# Refining a nanobody against Mini-ribonuclease 3

The target is bacterial Mini-ribonuclease 3: MQTLTEKQVNAYSPLALAFLGDSVYECMMRSRILGSANMPNAKLHNLTIRRVCAEYQSAAVDVILPMLTEQEQTVLRRGRNATGNTVPKHADVQTYRRATALECLFGYLHLLGRQDRLEELFAPIWNMELPTEE

The starting nanobody, numbered sequentially along its chain: EVQLVESGGGLVQPGGSLTLSCAASGFTFSDYSMAWYRQAPGKKRELVAGISSLGYKYYMDSVKGRFTISRDNAKNSVYLQMNSLRAEDTAVYYCAALNDGSDNLDYWGQGTLVTVSS

Structure prediction before any mutation:
């Protein structure tokens, strides 16, 4: 696949980048889940759902934020802001905006051909611990 | 108006334990991800552990299995239980409230010193 220049990638809307990044992230997550153990398809889907949901992606933003370059932070903000100014304080809305931001960044890096950077950012995301059930 | 106040630091022998606490005020605590950072003399500040507003936890590799982060939203507090302490854990520990990746500033406490020495 031919990689794009930074100028070409930045010409895409943040939502277009997030559209692609959704698939990039899910592919990376499914690859890690499958690589960790061979298990029945229902269990694979259950593990995948818990780690590709907007809540997990929102938490992943916190994990990677201190690792990001200034340009990568700018891309993240573009993704978050692309969902518009919705009513604050609804947890689902904030979670959705942060998940979209992550996907925007992943789409951006994918189109730049930066698979090495995607793997670097994804490793700590994979290592997050799910919340304890009450 | 925002305050993050760390406590619980001190001198402890290798293999010992400490619990750090961070009391927060001046913002809606339950909306923020919280983290502990540390800085040893002559070193860069590094992320130790974090806990998202939804309860997702993460740890640096060297502390995984030894440290536990938790939060109590009713008390506006975040905690770091540090077990099996080693000399390399000696640092000033900072509590941080991390924003949502927008242009907003993170908030930082003043730090609490942890010294692990025999």
């Amino acid at each position: 696949m031919q990689t794009l220049t930074e100028k070409q990638v930045n010409a895409y809307s943040p939502l277009a980048l997030a559209f692609l990044g959704d698939s990039v992230y899910e592919c990376m997550m499914r690859s890690r889940i499958l690589g960790s153990a061979n298990m029945p398809n229902a269990k694979l889907h259950n593990l995948t759902i818990r780690r590709v949901c907007a809540e997990y992606q929102s938490a992943a933003v916190d994990v990677i934020l201190p690792m990001l370059t200034e340009q990568e932070q700018t891309v993240l903000r573009r993704g978050r802001n692309a969902t518009g100014n919705t009513v604050p304080k609804h947890a689902d809305v904030q979670t959705y905006r942060r998940a979209t931001a992550l996907e925007c960044l992943f789409g951006y890096l994918h189109l730049l051909g930066r698979q090495d950077r995607l793997e670097e950012l994804f490793a700590p995301i994979w290592n997050m611990e799910l919340p304890t059930e009450e | 108006e925002v305050q993050l106040v760390e406590s619980g630091g001190g001198l402890v022998q290798p293999g010992g334990s400490l619990t750090l606490s961070c009391a927060a005020s001046g913002f809606t605590f339950s909306d923020y991800s919280m983290a502990w950072y540390r800085q040893a003399p002559g070193k860069k500040r590094e992320l130790v552990a974090g806990i998202s507003s939804l309860g997702y936890k993460y740890y640096m590799d060297s502390v995984k299995g030894r440290f536990t982060i938790s939060r109590d939203n009713a008390k506006n507090s975040v905690y770091l239980q540090m077990n099996s302490l080693r000399a390399e854990d000696t640092a000033v520990y900072y509590c941080a409230a991390l924003n949502d990746g927008s242009d907003n500033l993170d908030y930082w406490g003043q730090g609490t010193l942890v010294t692990v020495s025999s």

All structures and effects described here are a model's predictions, plausible but untested by experiment.

## 1. Positions 54 and 102

The first variant changes the nanobody's leucine 54 to valine and serine 102 to aspartate, and computed binding goes down. Leu54, in CDR2, rests against target Glu55, while Ser102, in CDR3, only grazes target Arg77 and Arg80. The variant cannot be placed reliably on the target. Valine may be too short to reach Glu55, but either swap could be responsible.

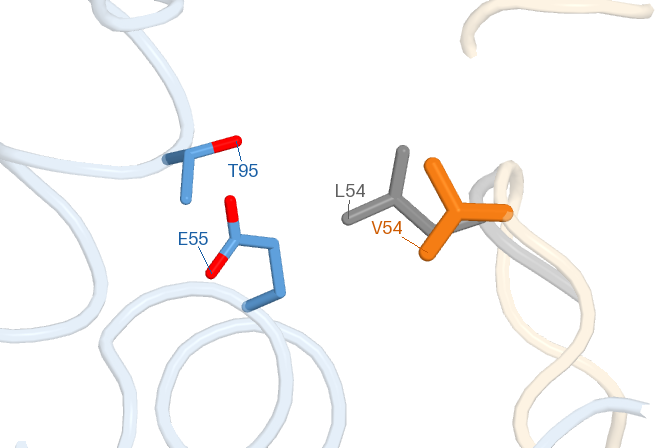
Leucine 54 to valine, with the old side chain in gray, the new one in orange, and target Glu55 and Thr95 in blue. Here and below, any dashes link polar atoms that lie close in one sampled model; only those that persist from model to model count as bonds in the text.

## 2. Positions 33 and 58

Changing serine 33 to isoleucine and tyrosine 58 to alanine is predicted to impair binding. In the starting design, Ser33 of CDR1 hydrogen-bonds to target Asp62, and Tyr58 of CDR2 lies against target Asp62 and Val63. The pair removes both a hydrogen-bond donor and a ring from this helical patch, and no dependable binding mode emerges.

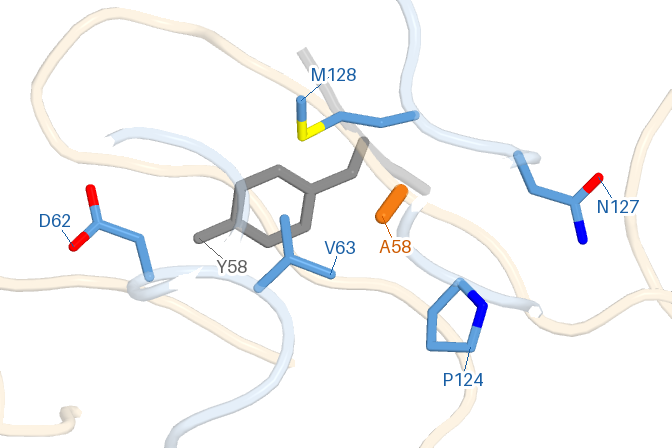
Tyrosine 58 to alanine, with target Asp62, Val63, Pro124, Asn127 and Met128.

## 3. Positions 57 and 99

With lysine 57 to glycine and asparagine 99 to glutamine, predicted affinity falls. Lys57 in CDR2 makes a backbone-to-backbone hydrogen bond with target Glu129, whereas Asn99 in CDR3 hardly meets target Asp62 and Arg98. Glycine might loosen that backbone pairing, but the variant's placement is too uncertain to tell, and the swaps are not separated.

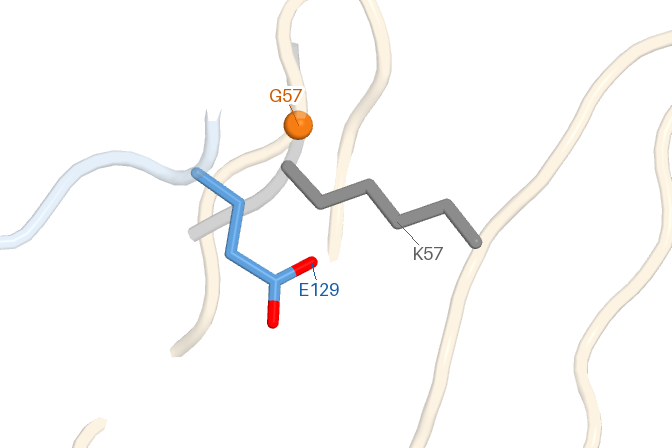
Lysine 57 to glycine, beside target Glu129.

## 4. Positions 58 and 102

Swapping tyrosine 58 to phenylalanine and serine 102 to glutamine is predicted to improve binding. Phe58 keeps the ring's contacts with target Asp62 and Val63, so the hydroxyl appears dispensable. The longer Gln102 settles against target Arg80, which serine only brushed. Either could account for the gain, and both carry forward in what is now the current lead.

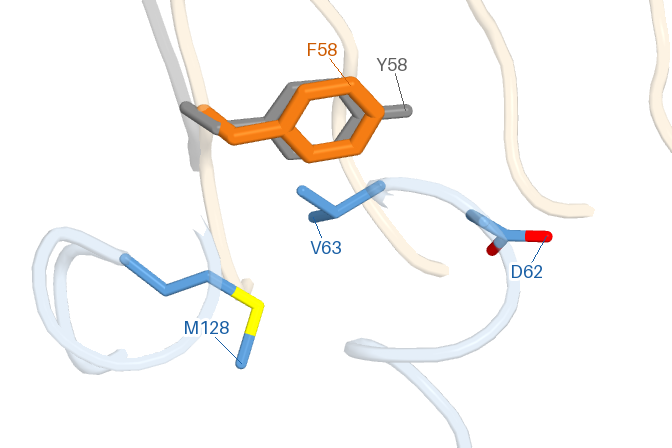
Tyrosine 58 to phenylalanine, with target Asp62, Val63 and Met128.

## 5. Positions 57 and 102

Together, lysine 57 to arginine and glutamine 102 to aspartate are predicted to be neutral. Arg57 keeps the backbone bond to target Glu129 and adds packing and a salt bridge there, while Asp102 forms salt bridges with target Arg77 and Arg80. Nearby, binder Asp100 gains a hydrogen bond to target Gln94 but stops leaning on target Arg98. The new ion pairs may only repay the cost of taking their charges out of water. Neither swap is kept.

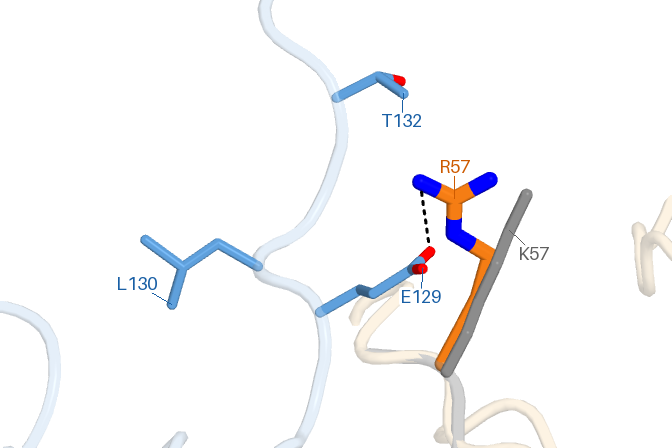
Lysine 57 to arginine, with target Glu129, Leu130 and Thr132.

## 6. Position 58

Phenylalanine 58 to threonine sends computed binding sharply down. The ring covers target Asp62 and Val63 in the current lead, and without it the nanobody finds no convincing orientation. This swap comes alone, so the loss belongs to position 58, where a small polar side chain probably cannot cover enough surface.

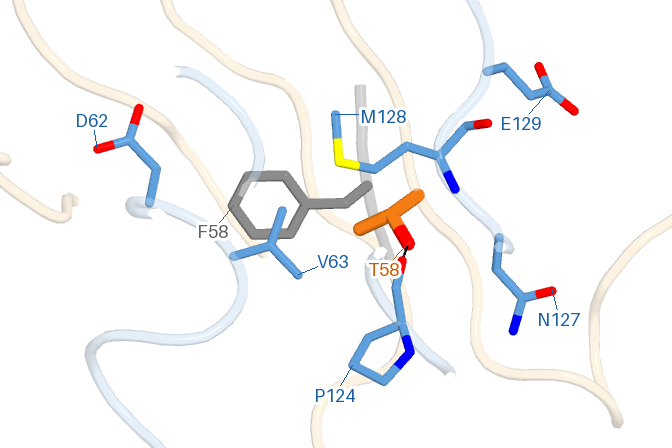
Phenylalanine 58 to threonine, with target residues including Asp62, Val63 and Pro124.

## 7. Position 98

On changing leucine 98 to isoleucine in CDR3, predicted affinity rises. Both isomers sit against target Asp62, so the local contact does not explain the gain. Elsewhere, binder Tyr56 now reaches target Met128, and the backbone of binder Gly101 hydrogen-bonds to target Arg80. Branching closer to the backbone may adjust how the loops are seated. Ile98 joins the current lead.

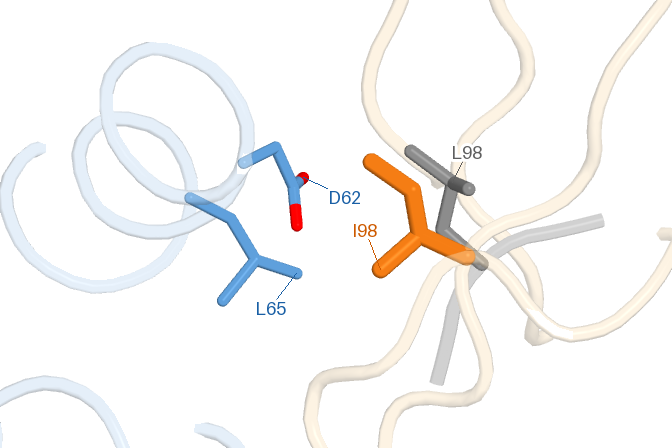
Leucine 98 to isoleucine, with target Asp62 and Leu65.

## 8. Position 52

Serine 52 to alanine, in CDR2, is predicted to be deleterious. Serine fits against target Ala59, whereas alanine makes only glancing contact with target Ala59 and Asp62. The hydroxyl seems to help fill a small space beside the helix, and Ser52 stays.

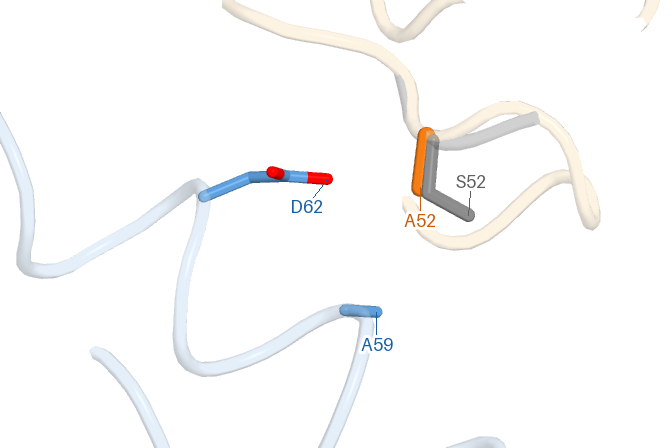
Serine 52 to alanine, with target Ala59 and Asp62.

## 9. Position 101

This variant takes glycine 101 to tyrosine in CDR3, and computed binding goes down. The new ring meets target Gln94, but the backbone hydrogen bond to target Arg80 disappears, as does the contact between binder Tyr56 and target Met128. Glycine, which is retained, probably allows a loop shape that tyrosine disfavors.

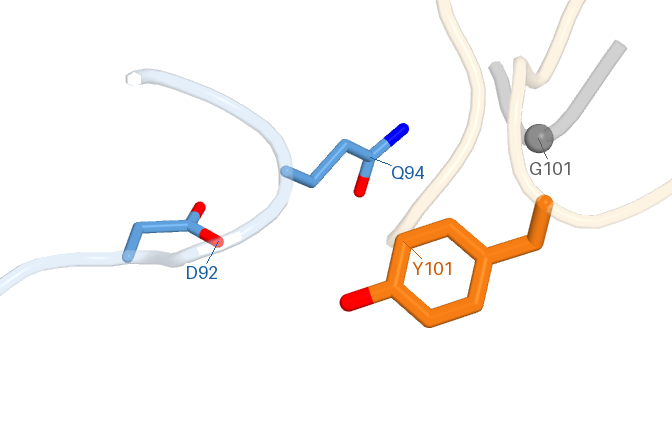
Glycine 101 to tyrosine, with target Asp92 and Gln94.

## 10. Position 100

Changing aspartate 100 to glutamine is predicted to be beneficial. In the current lead, this CDR3 aspartate forms a salt bridge with target Arg98 but also sits close to the negative charge of target Asp62. Glutamine gives up the bridge and still lies along Arg98. Relief of the repulsion plausibly outweighs the lost ion pair, and Gln100 is carried forward.

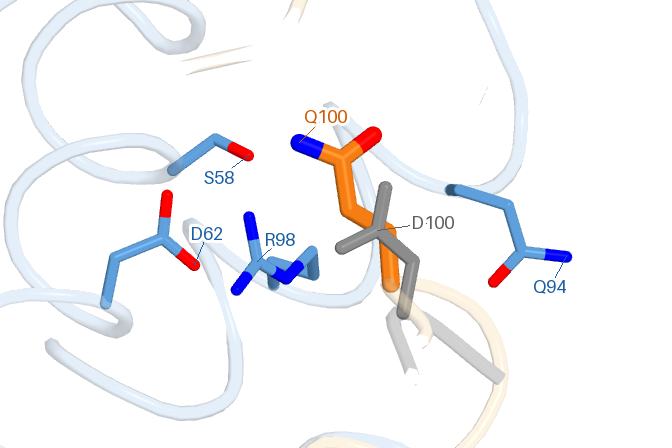
Aspartate 100 to glutamine, with target Ser58, Asp62, Gln94 and Arg98.

## 11. Positions 54 and 100

When leucine 54 to glycine is paired with glutamine 100 to aspartate, predicted affinity falls steeply. Gly54 loses target Glu55 and merely skims target Pro131. Asp100 regains its salt bridge with target Arg98 and makes a backbone hydrogen bond to target Arg80, but again approaches the like charge of target Asp62.

The packing shifts too: binder Tyr56 leaves target Met128, and binder Phe58 trades target Pro124 for Asp62. Variant 10 already argues against Asp100, and the larger change here suggests that losing leucine adds a cost. Both swaps are dropped.

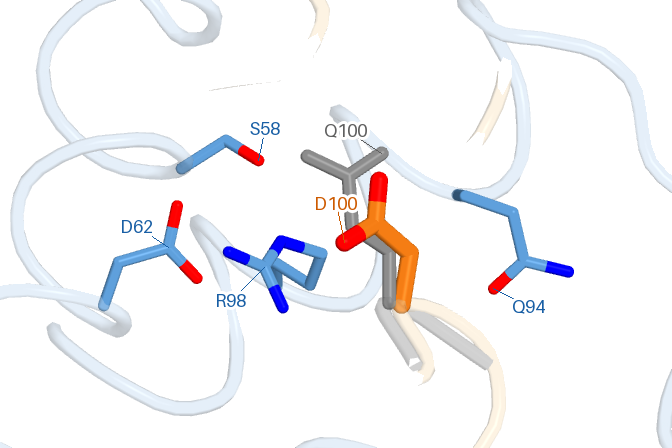
Glutamine 100 to aspartate, with target Ser58, Asp62, Gln94 and Arg98.

## 12. Position 52

Serine 52 to arginine is predicted to impair binding severely. In the current lead, Ser52 sits just at the edge of contact with target Ala59 and Asp62. The variant gives no trustworthy complex, so crowding is an inference, but arginine is probably too large for the gap. Serine remains, preferred over both a smaller and a much larger residue.

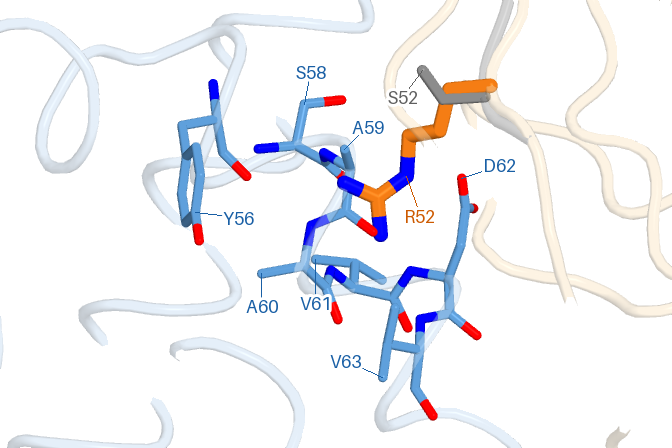
Serine 52 to arginine, laid onto the earlier design's pose, with target residues including Ala59 and Asp62.

## 13. Position 57

With lysine 57 to threonine, computed binding goes down. The backbone hydrogen bond to target Glu129 survives, so the contacts offer no explanation. Given that arginine is tolerated in variant 5, a long, positive side chain may suit this acidic target loop. The current lead keeps Lys57.

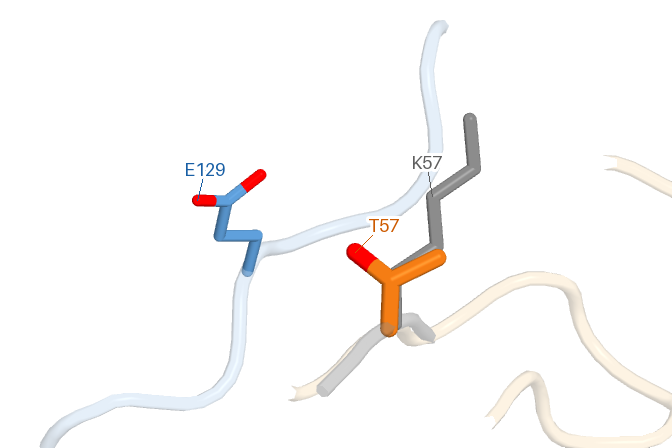
Lysine 57 to threonine, beside target Glu129.

## 14. Position 58

Swapping phenylalanine 58 to leucine is predicted to be strongly deleterious. The ring by now spans target Val63 and Pro124. Leucine holds on to Val63 but meets target Asn127 in place of Pro124, and binder Tyr56 loses target Met128. Taken with the alanine and threonine variants, this suggests that the site needs a broad aromatic face as well as hydrophobicity. Phe58 stays.

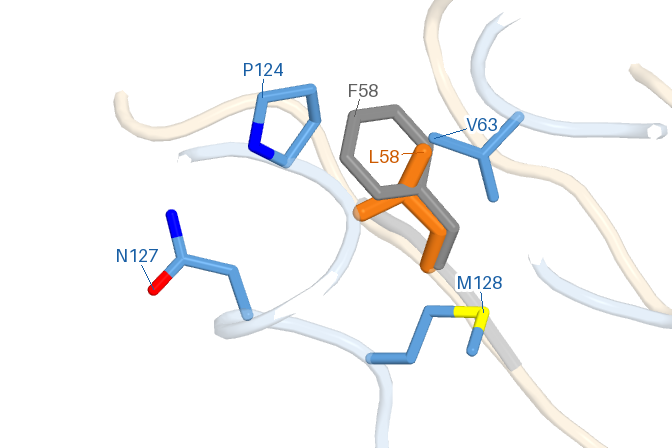
Phenylalanine 58 to leucine, with target Val63, Pro124, Asn127 and Met128.

## 15. Positions 55 and 103

Combining glycine 55 to tyrosine in CDR2 with aspartate 103 to glycine in CDR3 makes predicted affinity fall a long way. Tyr55, like the glycine, only brushes the target loop around Glu129 and Pro131. Asp103 rests on target Leu65 and forms salt bridges with target Arg80 and Arg98, all of which Gly103 scarcely reaches. Binder Gly101 also loses its backbone bond to Arg80. The contacts point toward the missing aspartate, though a cost from Tyr55 cannot be excluded. Neither swap is adopted.

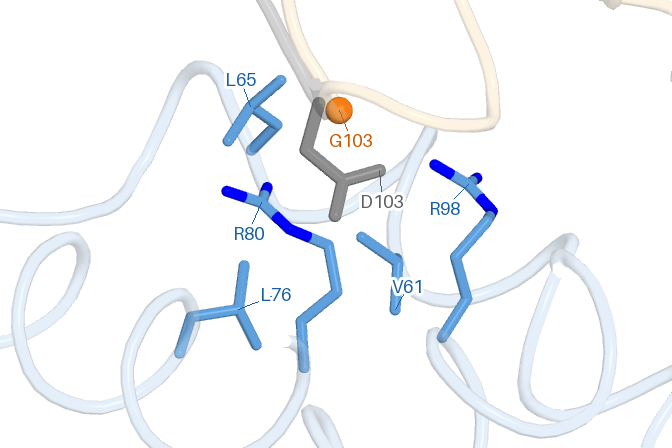
Aspartate 103 to glycine, with target residues including Leu65, Arg80 and Arg98.

## The resulting design

The best design overall is variant 10: EVQLVESGGGLVQPGGSLTLSCAASGFTFSDYSMAWYRQAPGKKRELVAGISSLGYKFYMDSVKGRFTISRDNAKNSVYLQMNSLRAEDTAVYYCAAINQGQDNLDYWGQGTLVTVSS

It carries tyrosine 58 to phenylalanine, leucine 98 to isoleucine, aspartate 100 to glutamine and serine 102 to glutamine. Its computed binding is far better than the starting nanobody's, and its interface is predicted with moderate confidence.

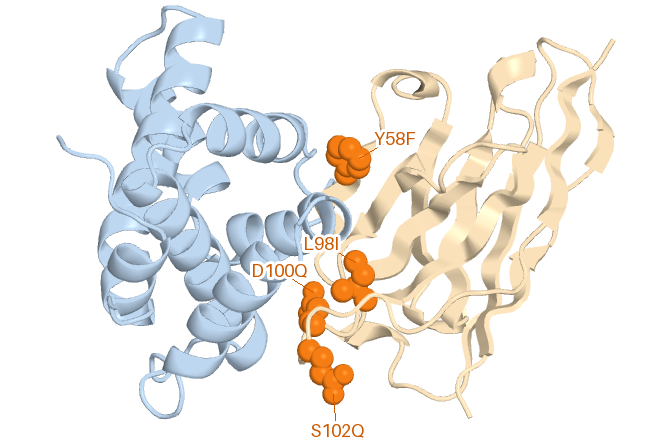
The whole final complex, with the target in pale blue, the binder in pale orange and the side chains that differ from the start as orange spheres.

## What this target wants from a binder

In CDR2, the predictions favor broad side chains laid across a target helix and the neighboring loop. The clearest preference is an aromatic ring at binder position 58, against target Val63 and Pro124. Binder Tyr56, never varied, covers the target's Glu55, Tyr56, Ala59, Met128, Leu130 and Pro131, and its Met128 contact is lost in several variants with lower predicted affinity. Around it, the model favors a small serine at 52, apparently a leucine at 54 against target Glu55, and a long basic residue at 57. The backbone of that residue and binder Tyr59 both engage target Glu129.

Target Asp62 is best met by uncharged partners in these models: binder Ser33 for a hydrogen bond, Ile98 for packing and Gln100 nearby. Negative charge looks better placed at binder position 103, between target Arg80 and Arg98, with Gly101 offering its backbone to Arg80. Binder Gln102 is compatible with this arrangement, but its own contribution is never isolated.

The predictions argue against a nonaromatic residue at binder position 58, bulk at 52 or 101, threonine at 57 and an acid at 100. Extra salt bridges alone do not guarantee higher predicted affinity, so each charge has to be judged against all of its neighbors.